The target was the DUF302 domain-containing protein from Roseisalinus antarcticus.

Target sequence: MKTLGIVAALLLPAGMAAAEGWTISDLGSEAEREICMNKAAATFSSFAMKQGIEEVVGQSEWTVAGYDLRGSGIDSIIICPIEGGLVAPFLLTYSSDNDADARQIIHDRVVDAWNSQ

Starting minibinder sequence: QRRRRRRRIEIDITLNGDRPNSVPKSLKAALDAALEALEAALESRDPDEEVEIEVNVKVKSSSSEASEAVKEALESFEEKLARMLSRILQ

Backbone model:
Amino acid sequence: MKTLGIVAALLLPAGMAAAEGWTISDLGSEAEREICMNKAAATFSSFAMKQGIEEVVGQSEWTVAGYDLRGSGIDSIIICPIEGGLVAPFLLTYSSDNDADARQIIHDRVVDAWNSQ
Amino acid sequence: QRRRRRRRIEIDITLNGDRPNSVPKSLKAALDAALEALEAALESRDPDEEVEIEVNVKVKSSSSEASEAVKEALESFEEKLARMLSRILQ
């Protein structure tokens, strides 16, 4: 597998980075939105159980958000958009602090939970 | 020179470029969601903060080329981001 990098940088900072930001990855495809939404809810429930944390989840028509995945400061959302007769889910993980490694670790653990459903 | 804190925001996007037809529109939806969250975060910020945003995109593909539709989605995102930043950060 080759990785093609398309870099869009608005500014190249000189200092060491605060780790605030988003990590975004696709989660494959699902046949129906209800299946994607149920899988997303199960993902955050499984994540909370495996991490030994309180499950804090919000839902909308086509999104499921998991809050405080590593105490305060790291949240994720799974979206379930319909595209071409299939659902193409994405995971977005946000960090508000300066721990980019934690953002990536939590993001990857949510992906693992998703893939186990 | 003002005593401004620099706040760096990083957006890391990893895509599977081998999935047919589902990535470009879903990518636009994911990017729009990220823009909404970013807009909310920036609107609640200390207006004296200097904000630097870095966007990194990796497309994993069995070929070395990103599709034209993916490139268009990313260009649209960059244009929307630039307009949002110009309005908010002035």
């Amino acid at each position: 597998m080759k990785t093609l990098g398309i870099v869009a940088a608005l500014l190249l900072p000189a200092g060491m980075a605060a780790a605030e930001g988003w990590t975004i990855s696709d989660l494959g495809s699902e046949a129906e939105r209800e299946i994607c939404m149920n899988k997303a809810a199960a993902t955050f429930s499984s994540f909370a159980m495996k991490q030994g944390i309180e499950e804090v989840v919000g839902q909308s028509e086509w999104t499921v958000a998991g809050y405080d995945l590593r105490g305060s400061g790291i949240d994720s959302i799974i979206i379930c958009p319909i595209e071409g007769g299939l659902v193409a889910p994405f995971l977005l993980t946000y960090s508000s602090d300066n721990d980019a490694d934690a953002r990536q670790i939590i993001h990857d653990r949510v992906v693992d939970a998703w893939n186990s459903q | 020179q003002r005593r401004r804190r620099r706040r760096r925001i990083e957006i890391d996007i990893t895509l599977n470029g081998d999935r047919p037809n589902s990535v470009p529109k879903s990518l636009k939806a994911a990017l729009d969601a990220a823009l909404e969250a970013l807009e909310a975060a920036l609107e609640s910020r200390d207006p004296d903060e200097e904000v630097e945003i870095e966007v990194n995109v990796k497309v994993k593909s069995s070929s070395s080329e990103a599709s034209e539709a993916v490139k268009e989605a990313l260009e649209s995102f960059e244009e929307k981001l630039a307009r949002m930043l110009s309005r908010i950060l002035q």

All structures and outcomes were computed rather than measured, with each effect judged by comparing predicted interfaces.

## Trial 1: D12Y and L15F

D12Y and L15F put aromatic rings on the binder's first strand. The starting design had no reliable placement on the target, so neither old residue had assignable contacts. The pair was predicted to be harmful and was dropped. The variant's placement was also uncertain, leaving the result unexplained.

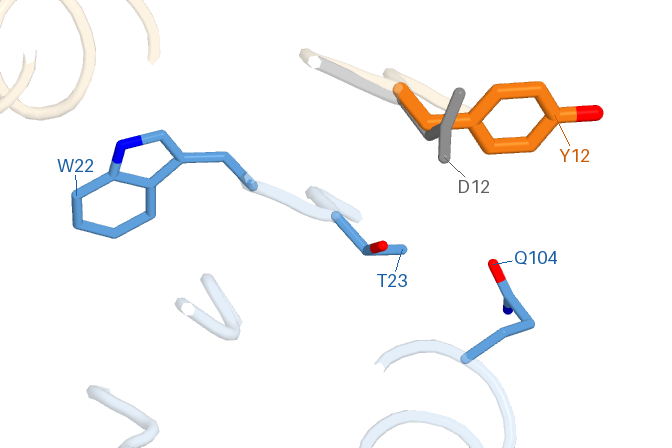
D12Y near target W22, T23 and Q104, with the old binder laid onto the new pose (old side chain gray, new one orange, target residues blue). These views use one predicted model apiece and draw its polar contacts as dashes; the description keeps to bonds found in a majority of the models.

## Trial 2: R7K and L81I

R7K in the binder's first strand and L81I in its second helix were conservative changes to residues with no known partners. Computed binding went down, and the starting design remained the parent. Neither structure was certain enough to show why.

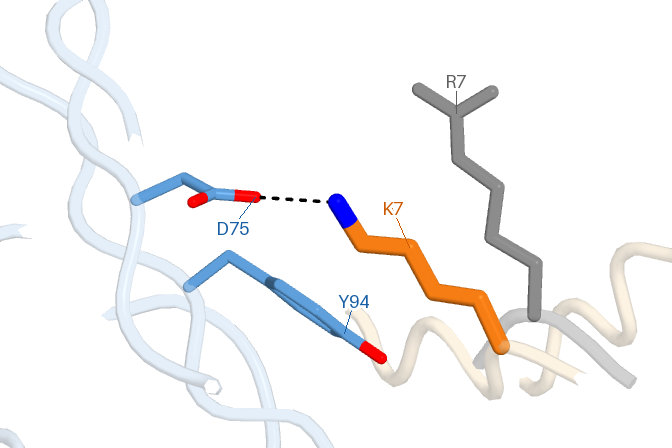
R7K near target D75 and Y94, with the old binder laid onto the new pose.

## Trial 3: N21K and S22D

N21K and S22D placed opposite charges in a binder loop that had no established contacts. This variant was predicted to bind worse and was discarded. It too lacked a dependable binding mode.

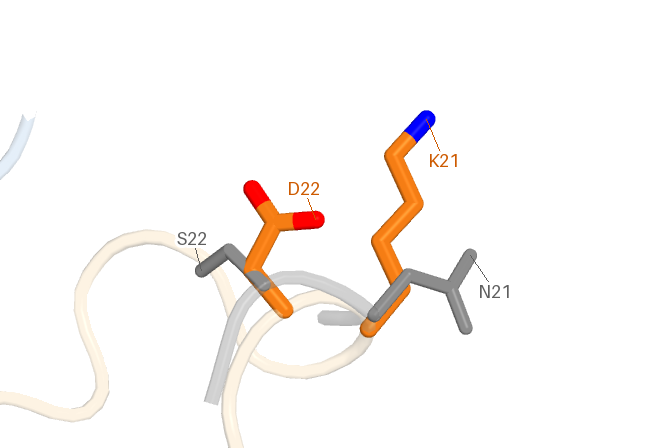
N21K and S22D, with the old binder laid onto the new pose and no target residue close enough to draw.

## Trial 4: E10A and S22L

E10A removed an acid from the binder's first strand, and S22L made the loop more hydrophobic. Neither old residue had assignable contacts. Computed binding went up, and the variant became the parent.

The binder now had a defined position. A10 lay against target A18 and formed backbone hydrogen bonds with target E20 and W22, while L22 had no consistent partner. Removing a negative charge near target E20 may have let the strands pair, although neither change was tested alone.

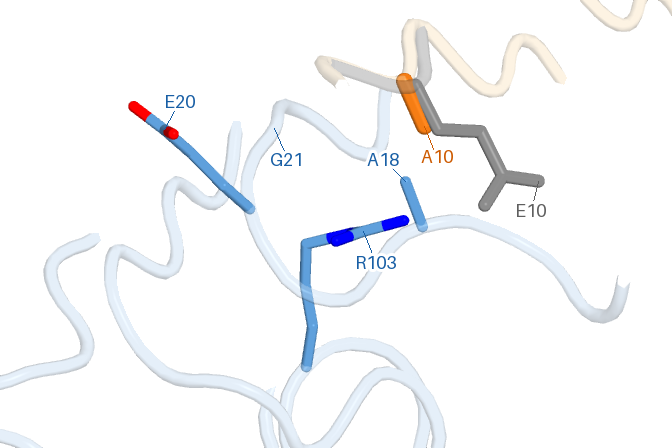
E10A with target A18, E20, G21 and R103.

## Trial 5: A37E and L38Y

A37E and L38Y replaced two residues of the binder's first helix that rested on target W22. The pair was predicted to be very harmful and was not kept. The binder lost its defined position, plausibly because a charge and a larger ring fitted poorly against the tryptophan.

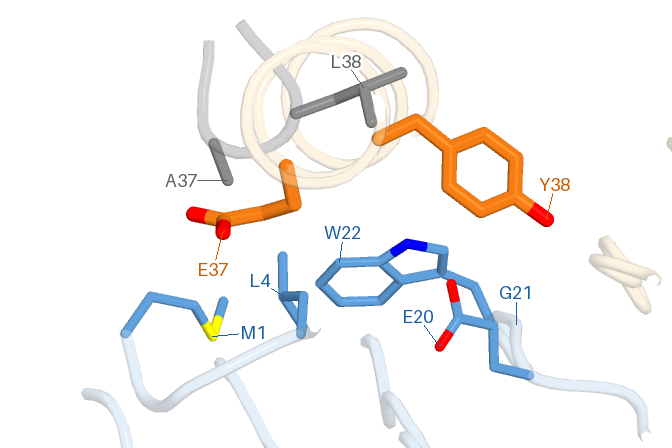
A37E and L38Y with target M1, L4, E20, G21 and W22.

## Trial 6: D12N and V23N

D12N altered a strand residue that formed backbone hydrogen bonds with target W22 and I24 and a salt bridge with target R103. V23N replaced a first-helix residue that grazed target E83. Computed binding fell, so the parent stayed.

N12 kept the strand pairing but lost the salt bridge. N23 bonded to the backbone of target E83, while binder K25 and S26 lost their backbone bonds to that residue. These losses probably outweighed the gains, which included a backbone bond from binder R8 to target E20.

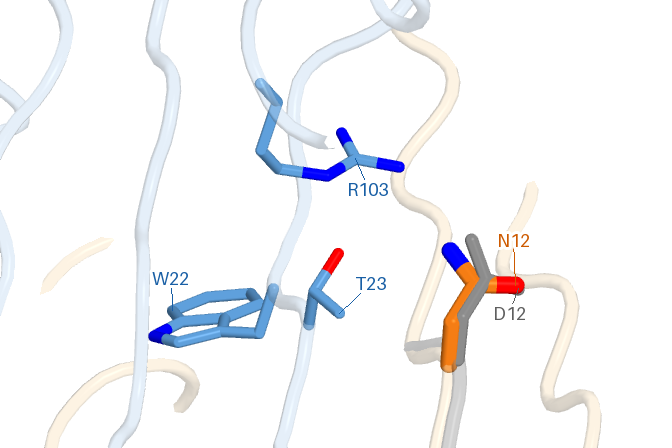
D12N near target W22, T23 and R103, with the old binder laid onto the new pose.

## Trial 7: R8N and L22S

R8N shortened a strand residue that touched target A18 and hydrogen-bonded to the backbone of target M16. L22S restored the original serine at a loop position without a regular partner. The variant was predicted to bind worse and was dropped. Its placement became unreliable, and either change could have been responsible.

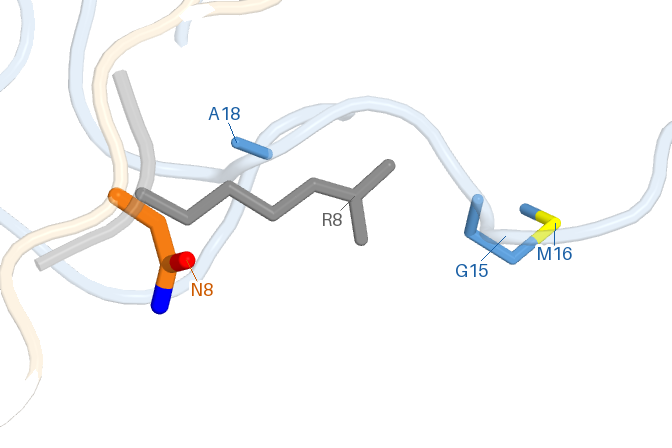
R8N near target G15, M16 and A18, with the variant laid onto the parent's pose.

## Trial 8: K25Y and L38W

K25Y and L38W added bulky rings to the binder's first helix. K25 had lain against target E83 and bonded to it through its own backbone, and L38 had touched target W22. Computed binding went down sharply, and both changes were discarded. No dependable placement remained. Crowding at target W22 or the loss of a positive charge near target E83 could explain this.

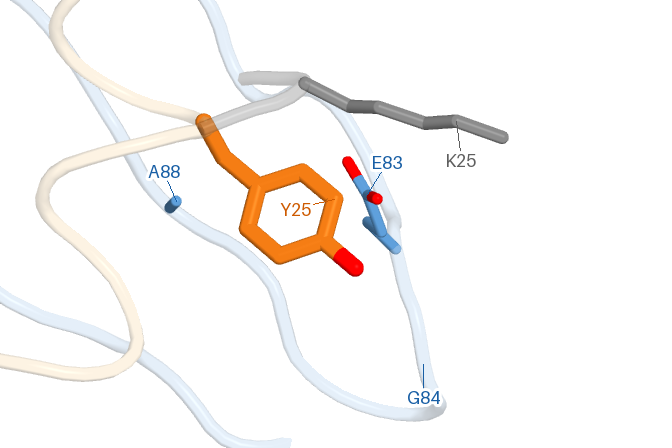
K25Y near target E83, G84 and A88, with the variant laid onto the parent's pose.

## Trial 9: R7K and S26A

R7K changed the strand residue that formed a salt bridge with target E20. S26A removed a hydroxyl from a helix residue that touched target A88 and F90 and made a backbone bond to target E83. Together they were predicted to be very harmful, and the parent was retained. The binder no longer settled in one place, suggesting that the arginine's reach, the serine's hydroxyl or both mattered.

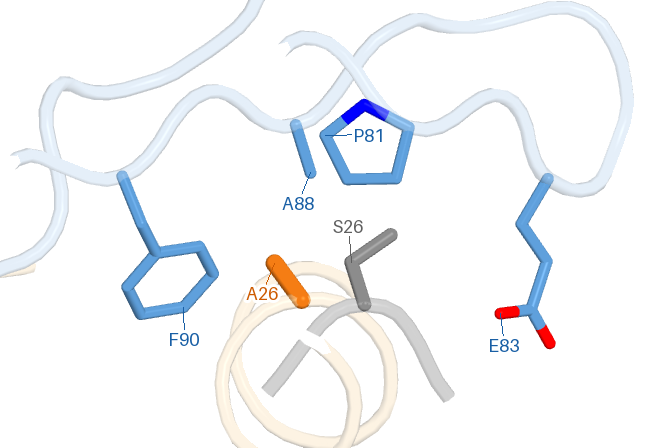
S26A near target P81, E83, A88 and F90, with the variant laid onto the parent's pose.

## Trial 10: L15H and K25E

L15H replaced a strand residue in light contact with target D26 and F90, and K25E reversed the charge resting against target E83. The variant was predicted to bind much worse and was set aside. Its position was uncertain. Repulsion between binder E25 and target E83 was a likely contributor, though L15H may have shared the blame.

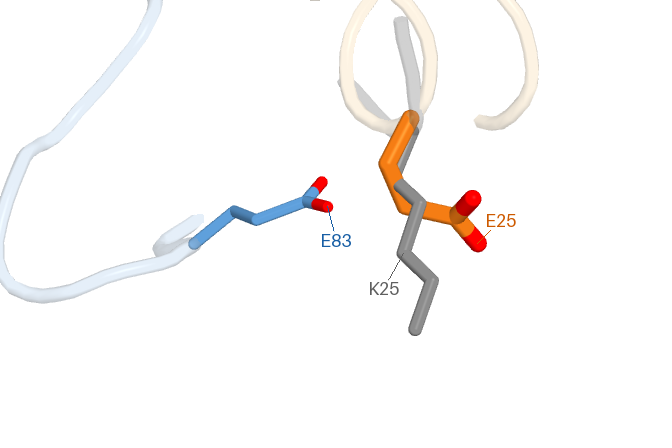
K25E near target E83, with the variant laid onto the parent's pose.

## Trial 11: N16H and A34V

N16H changed a loop residue whose backbone bonded to target D26. A34V enlarged a helix residue that only brushed target I24 and L92. Computed binding rose sharply, making this the new parent.

The binder shifted, and V34 nestled against target W22 and I24. H16 kept the backbone bond and added a side-chain hydrogen bond and close contact with target D26. Binder R19 also reached that residue's backbone, and binder L22 met target D26 and F90. Better filling of the hydrophobic patch and a firmer loop probably both helped.

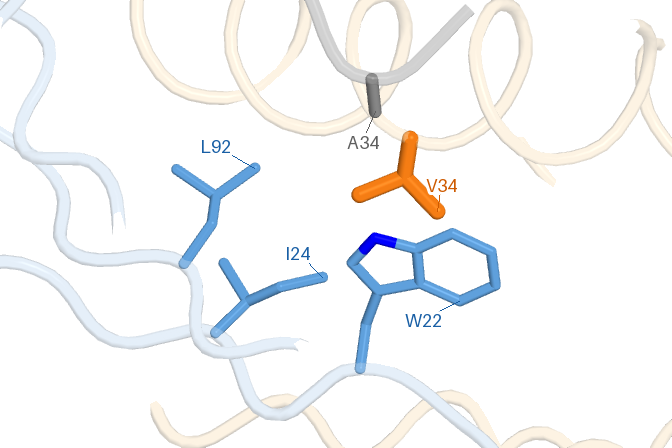
A34V with target W22, I24 and L92.

## Trial 12: R8H and A37P

R8H replaced a strand residue that skimmed target L12, M16, A18 and E20, and A37P replaced a helix residue lying on target W22. The pair was predicted to be harmless, but without a gain it was not adopted.

H8 remained peripheral, P37 kept the tryptophan contact, and binder N21 gained a bond to the backbone of target G28. Proline often disrupts helices, but its compact nonpolar ring apparently fitted here.

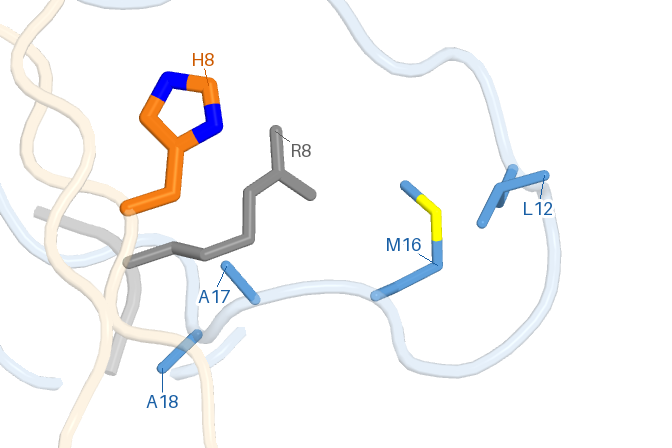
R8H with target L12, M16, A17 and A18.

## Trial 13: T14H and L15Y

T14H and L15Y changed neighbors in the binder's first strand. T14 had paired with the backbone of target I24, and L15 had rested on target F90. The variant was predicted to bind better and became the parent.

In a shifted pose, H14 kept the pairing and Y15 covered both target D26 and F90. Binder G17 gained a backbone bond to target D26, binder D12 met target T23, and binder L22 met target L86. Binder H16 lost its side-chain contacts with target D26, and binder I13 left target I24. Tyrosine's broad ring may have suited this partly aromatic, partly polar surface, though its effect was not isolated.

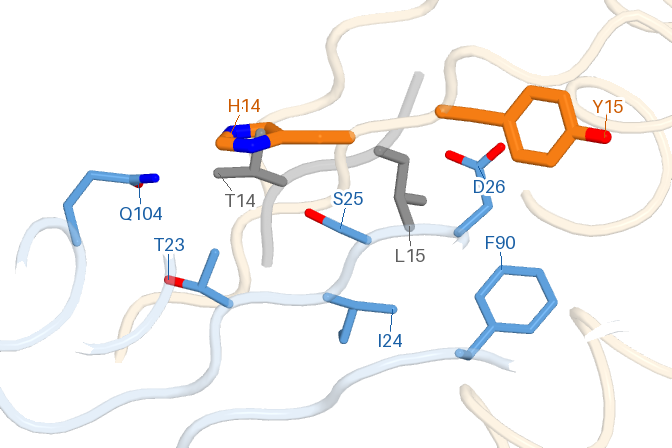
T14H and L15Y with target T23, I24, S25, D26, F90 and Q104.

## Trial 14: A29R and I53V

A29R lengthened a helix residue that sat against target W62, and I53V trimmed a second-strand residue with no lasting target contact. Computed binding went down, and neither was carried forward.

R29 lost the tryptophan contact and only grazed target P81, while binder V23 lost its backbone bond to target E83. A long, charged side chain probably fitted poorly here, although V53 could have affected the binder's fold.

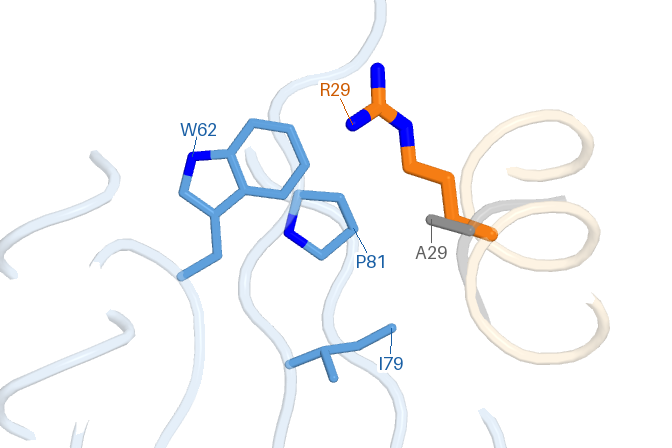
A29R with target W62, I79 and P81.

## Trial 15: R8P and K25G

R8P altered a strand residue loosely touching target M16, A17, A18 and E20. K25G removed the side chain lying against target E83. The changes were predicted to be very harmful and were dropped.

The binder moved, with P8 against target A18 and G25 scarcely reaching target E83. Binder V23, G25 and S26 each lost a hydrogen bond to target E83, and binder G17 lost its bond to target D26. Glycine may have loosened the helix, and proline may have distorted the strand.

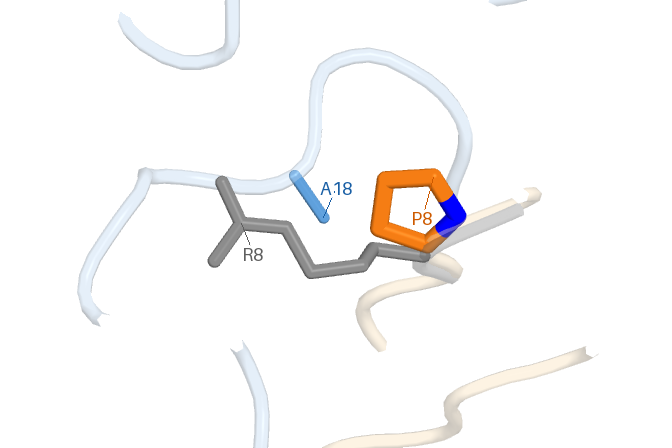
R8P near target A18, with the old binder laid onto the new pose.

## Trial 16: R6Y and V23H

R6Y changed a strand residue with no regular partner, and V23H changed a helix residue whose backbone bonded to target E83. Computed binding was essentially unchanged, so the parent stayed.

The pose shifted, and Y6 still had no partner. H23 traded the backbone bond for a hydrogen bond to target S29 and contacts with target E83, L86 and A88. Binder R8 and H16 gained hydrogen bonds, but binder L22 left target L86 and binder A29 left target W62. Gains and losses seemed to cancel.

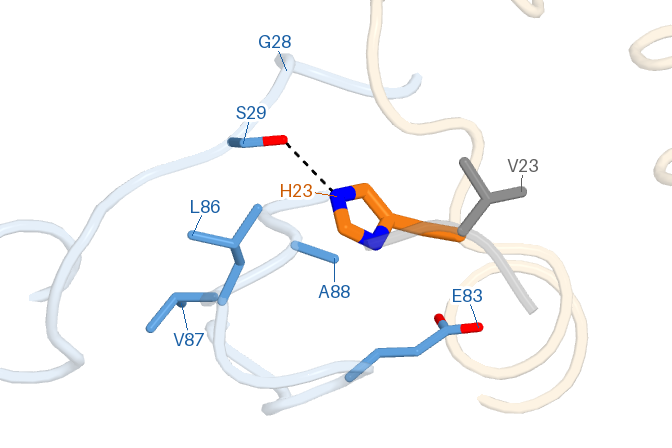
V23H with target G28, S29, E83, L86, V87 and A88.

## Trial 17: R3K and L38Y

R3K changed a loop residue with no consistent target contact, and L38Y enlarged a helix residue resting on target W22. This variant was predicted to bind far worse and was discarded.

Y38 touched the tryptophan and hydrogen-bonded to it, but the binder shifted. Binder I9, D12 and S26 lost close contacts with target W22, T23 and P81, respectively. As in trials 5 and 8, a ring at binder position 38 accompanied a large predicted loss, suggesting that the site was too tight for one.

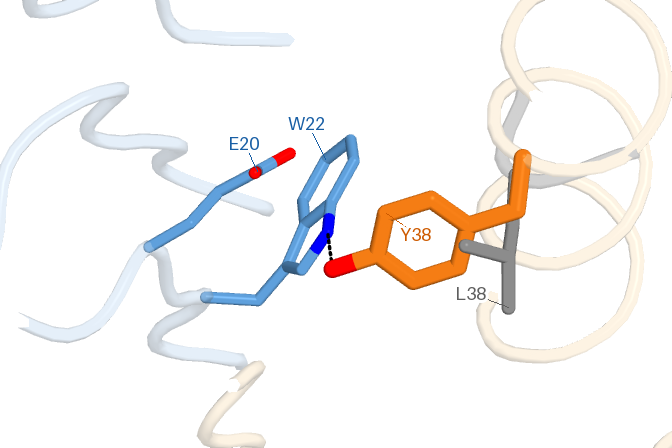
L38Y near target E20 and W22, with the old binder laid onto the new pose.

## Trial 18: A10P and K25G

A10P replaced the strand residue paired with the backbones of target E20 and W22, and K25G removed the lysine beside target E83. Computed binding dropped steeply, and the parent was kept.

In a shifted pose, P10 touched target E20 and G21 but bonded only to target W22, consistent with proline's lack of a backbone NH. G25 kept its backbone bond to target E83, while binder V23 lost its own. Both the strand and the helix were probably weakened.

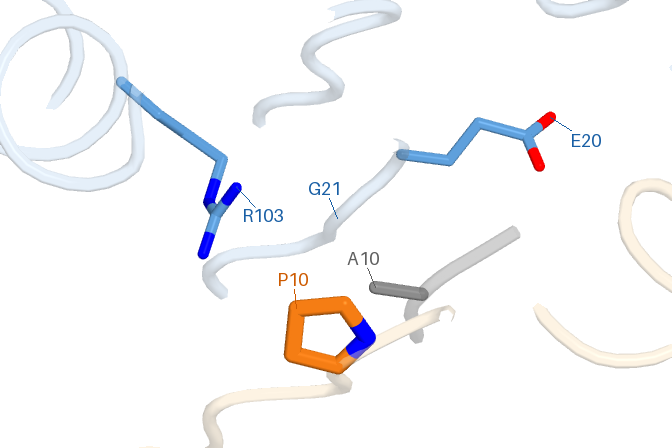
A10P with target E20, G21 and R103.

## Trial 19: R6I and A10W

R6I replaced a strand residue without a steady partner, and A10W enlarged the residue paired with target E20 and W22. The pair was predicted to be very harmful and was not adopted.

W10 preserved the pairing and added a bond to the backbone of target A18. Farther away, binder G17 and V23 lost their bonds to target D26 and E83, and binder S26 left target P81. The large ring may have strained the overall fit, although the local contacts did not explain the loss.

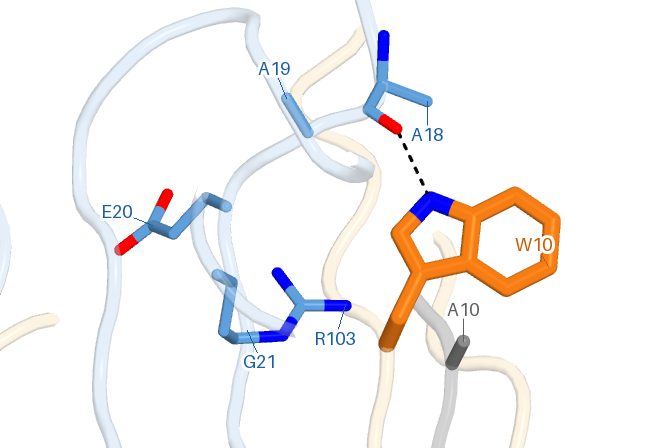
A10W with target A18, A19, E20, G21 and R103.

## The final design and what the target wants

The best design came from trial 13 and carried E10A, T14H, L15Y, N16H, S22L and A34V. It had a confidently modelled interface and was predicted to bind far better than the starting design.

Final sequence: QRRRRRRRIAIDIHYHGDRPNLVPKSLKAALDAVLEALEAALESRDPDEEVEIEVNVKVKSSSSEASEAVKEALESFEEKLARMLSRILQ

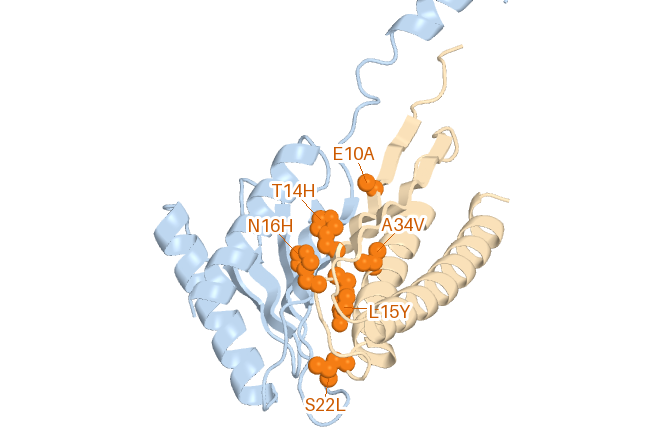
The final complex, with the target pale blue, the binder pale orange and side chains that differ from the start shown as orange spheres.

Changes were always made in pairs, so preferences at single positions were inferences. The predictions favored a binder strand paired with target E20, W22 and I24 through the backbones of binder A10, D12 and H14, with a small residue at position 10. Salt bridges from binder R7 to target E20 and from binder D12 to target R103 flanked this pairing. Beyond it, binder Y15 covered target D26 and F90, the backbones of binder H16 and G17 held target D26, and binder L22 met target L86.

On the hydrophobic surface, the predictions favored small or medium nonpolar side chains: binder I9, V34, A37 and L38 around target W22, L27 and A30 on target F90, and A29 on target W62. At the start of the helix, the backbones of binder V23, K25 and S26 gripped target E83, with lysine preferred at 25 and serine at 26.

The predictions argued against rings at binder position 38, glutamate, proline or tryptophan at 10, arginine at 29, and glycine, glutamate or tyrosine at 25. They also disfavored removing the charge at 12. A new hydrogen bond did not raise computed binding when it came at the cost of the surrounding fit.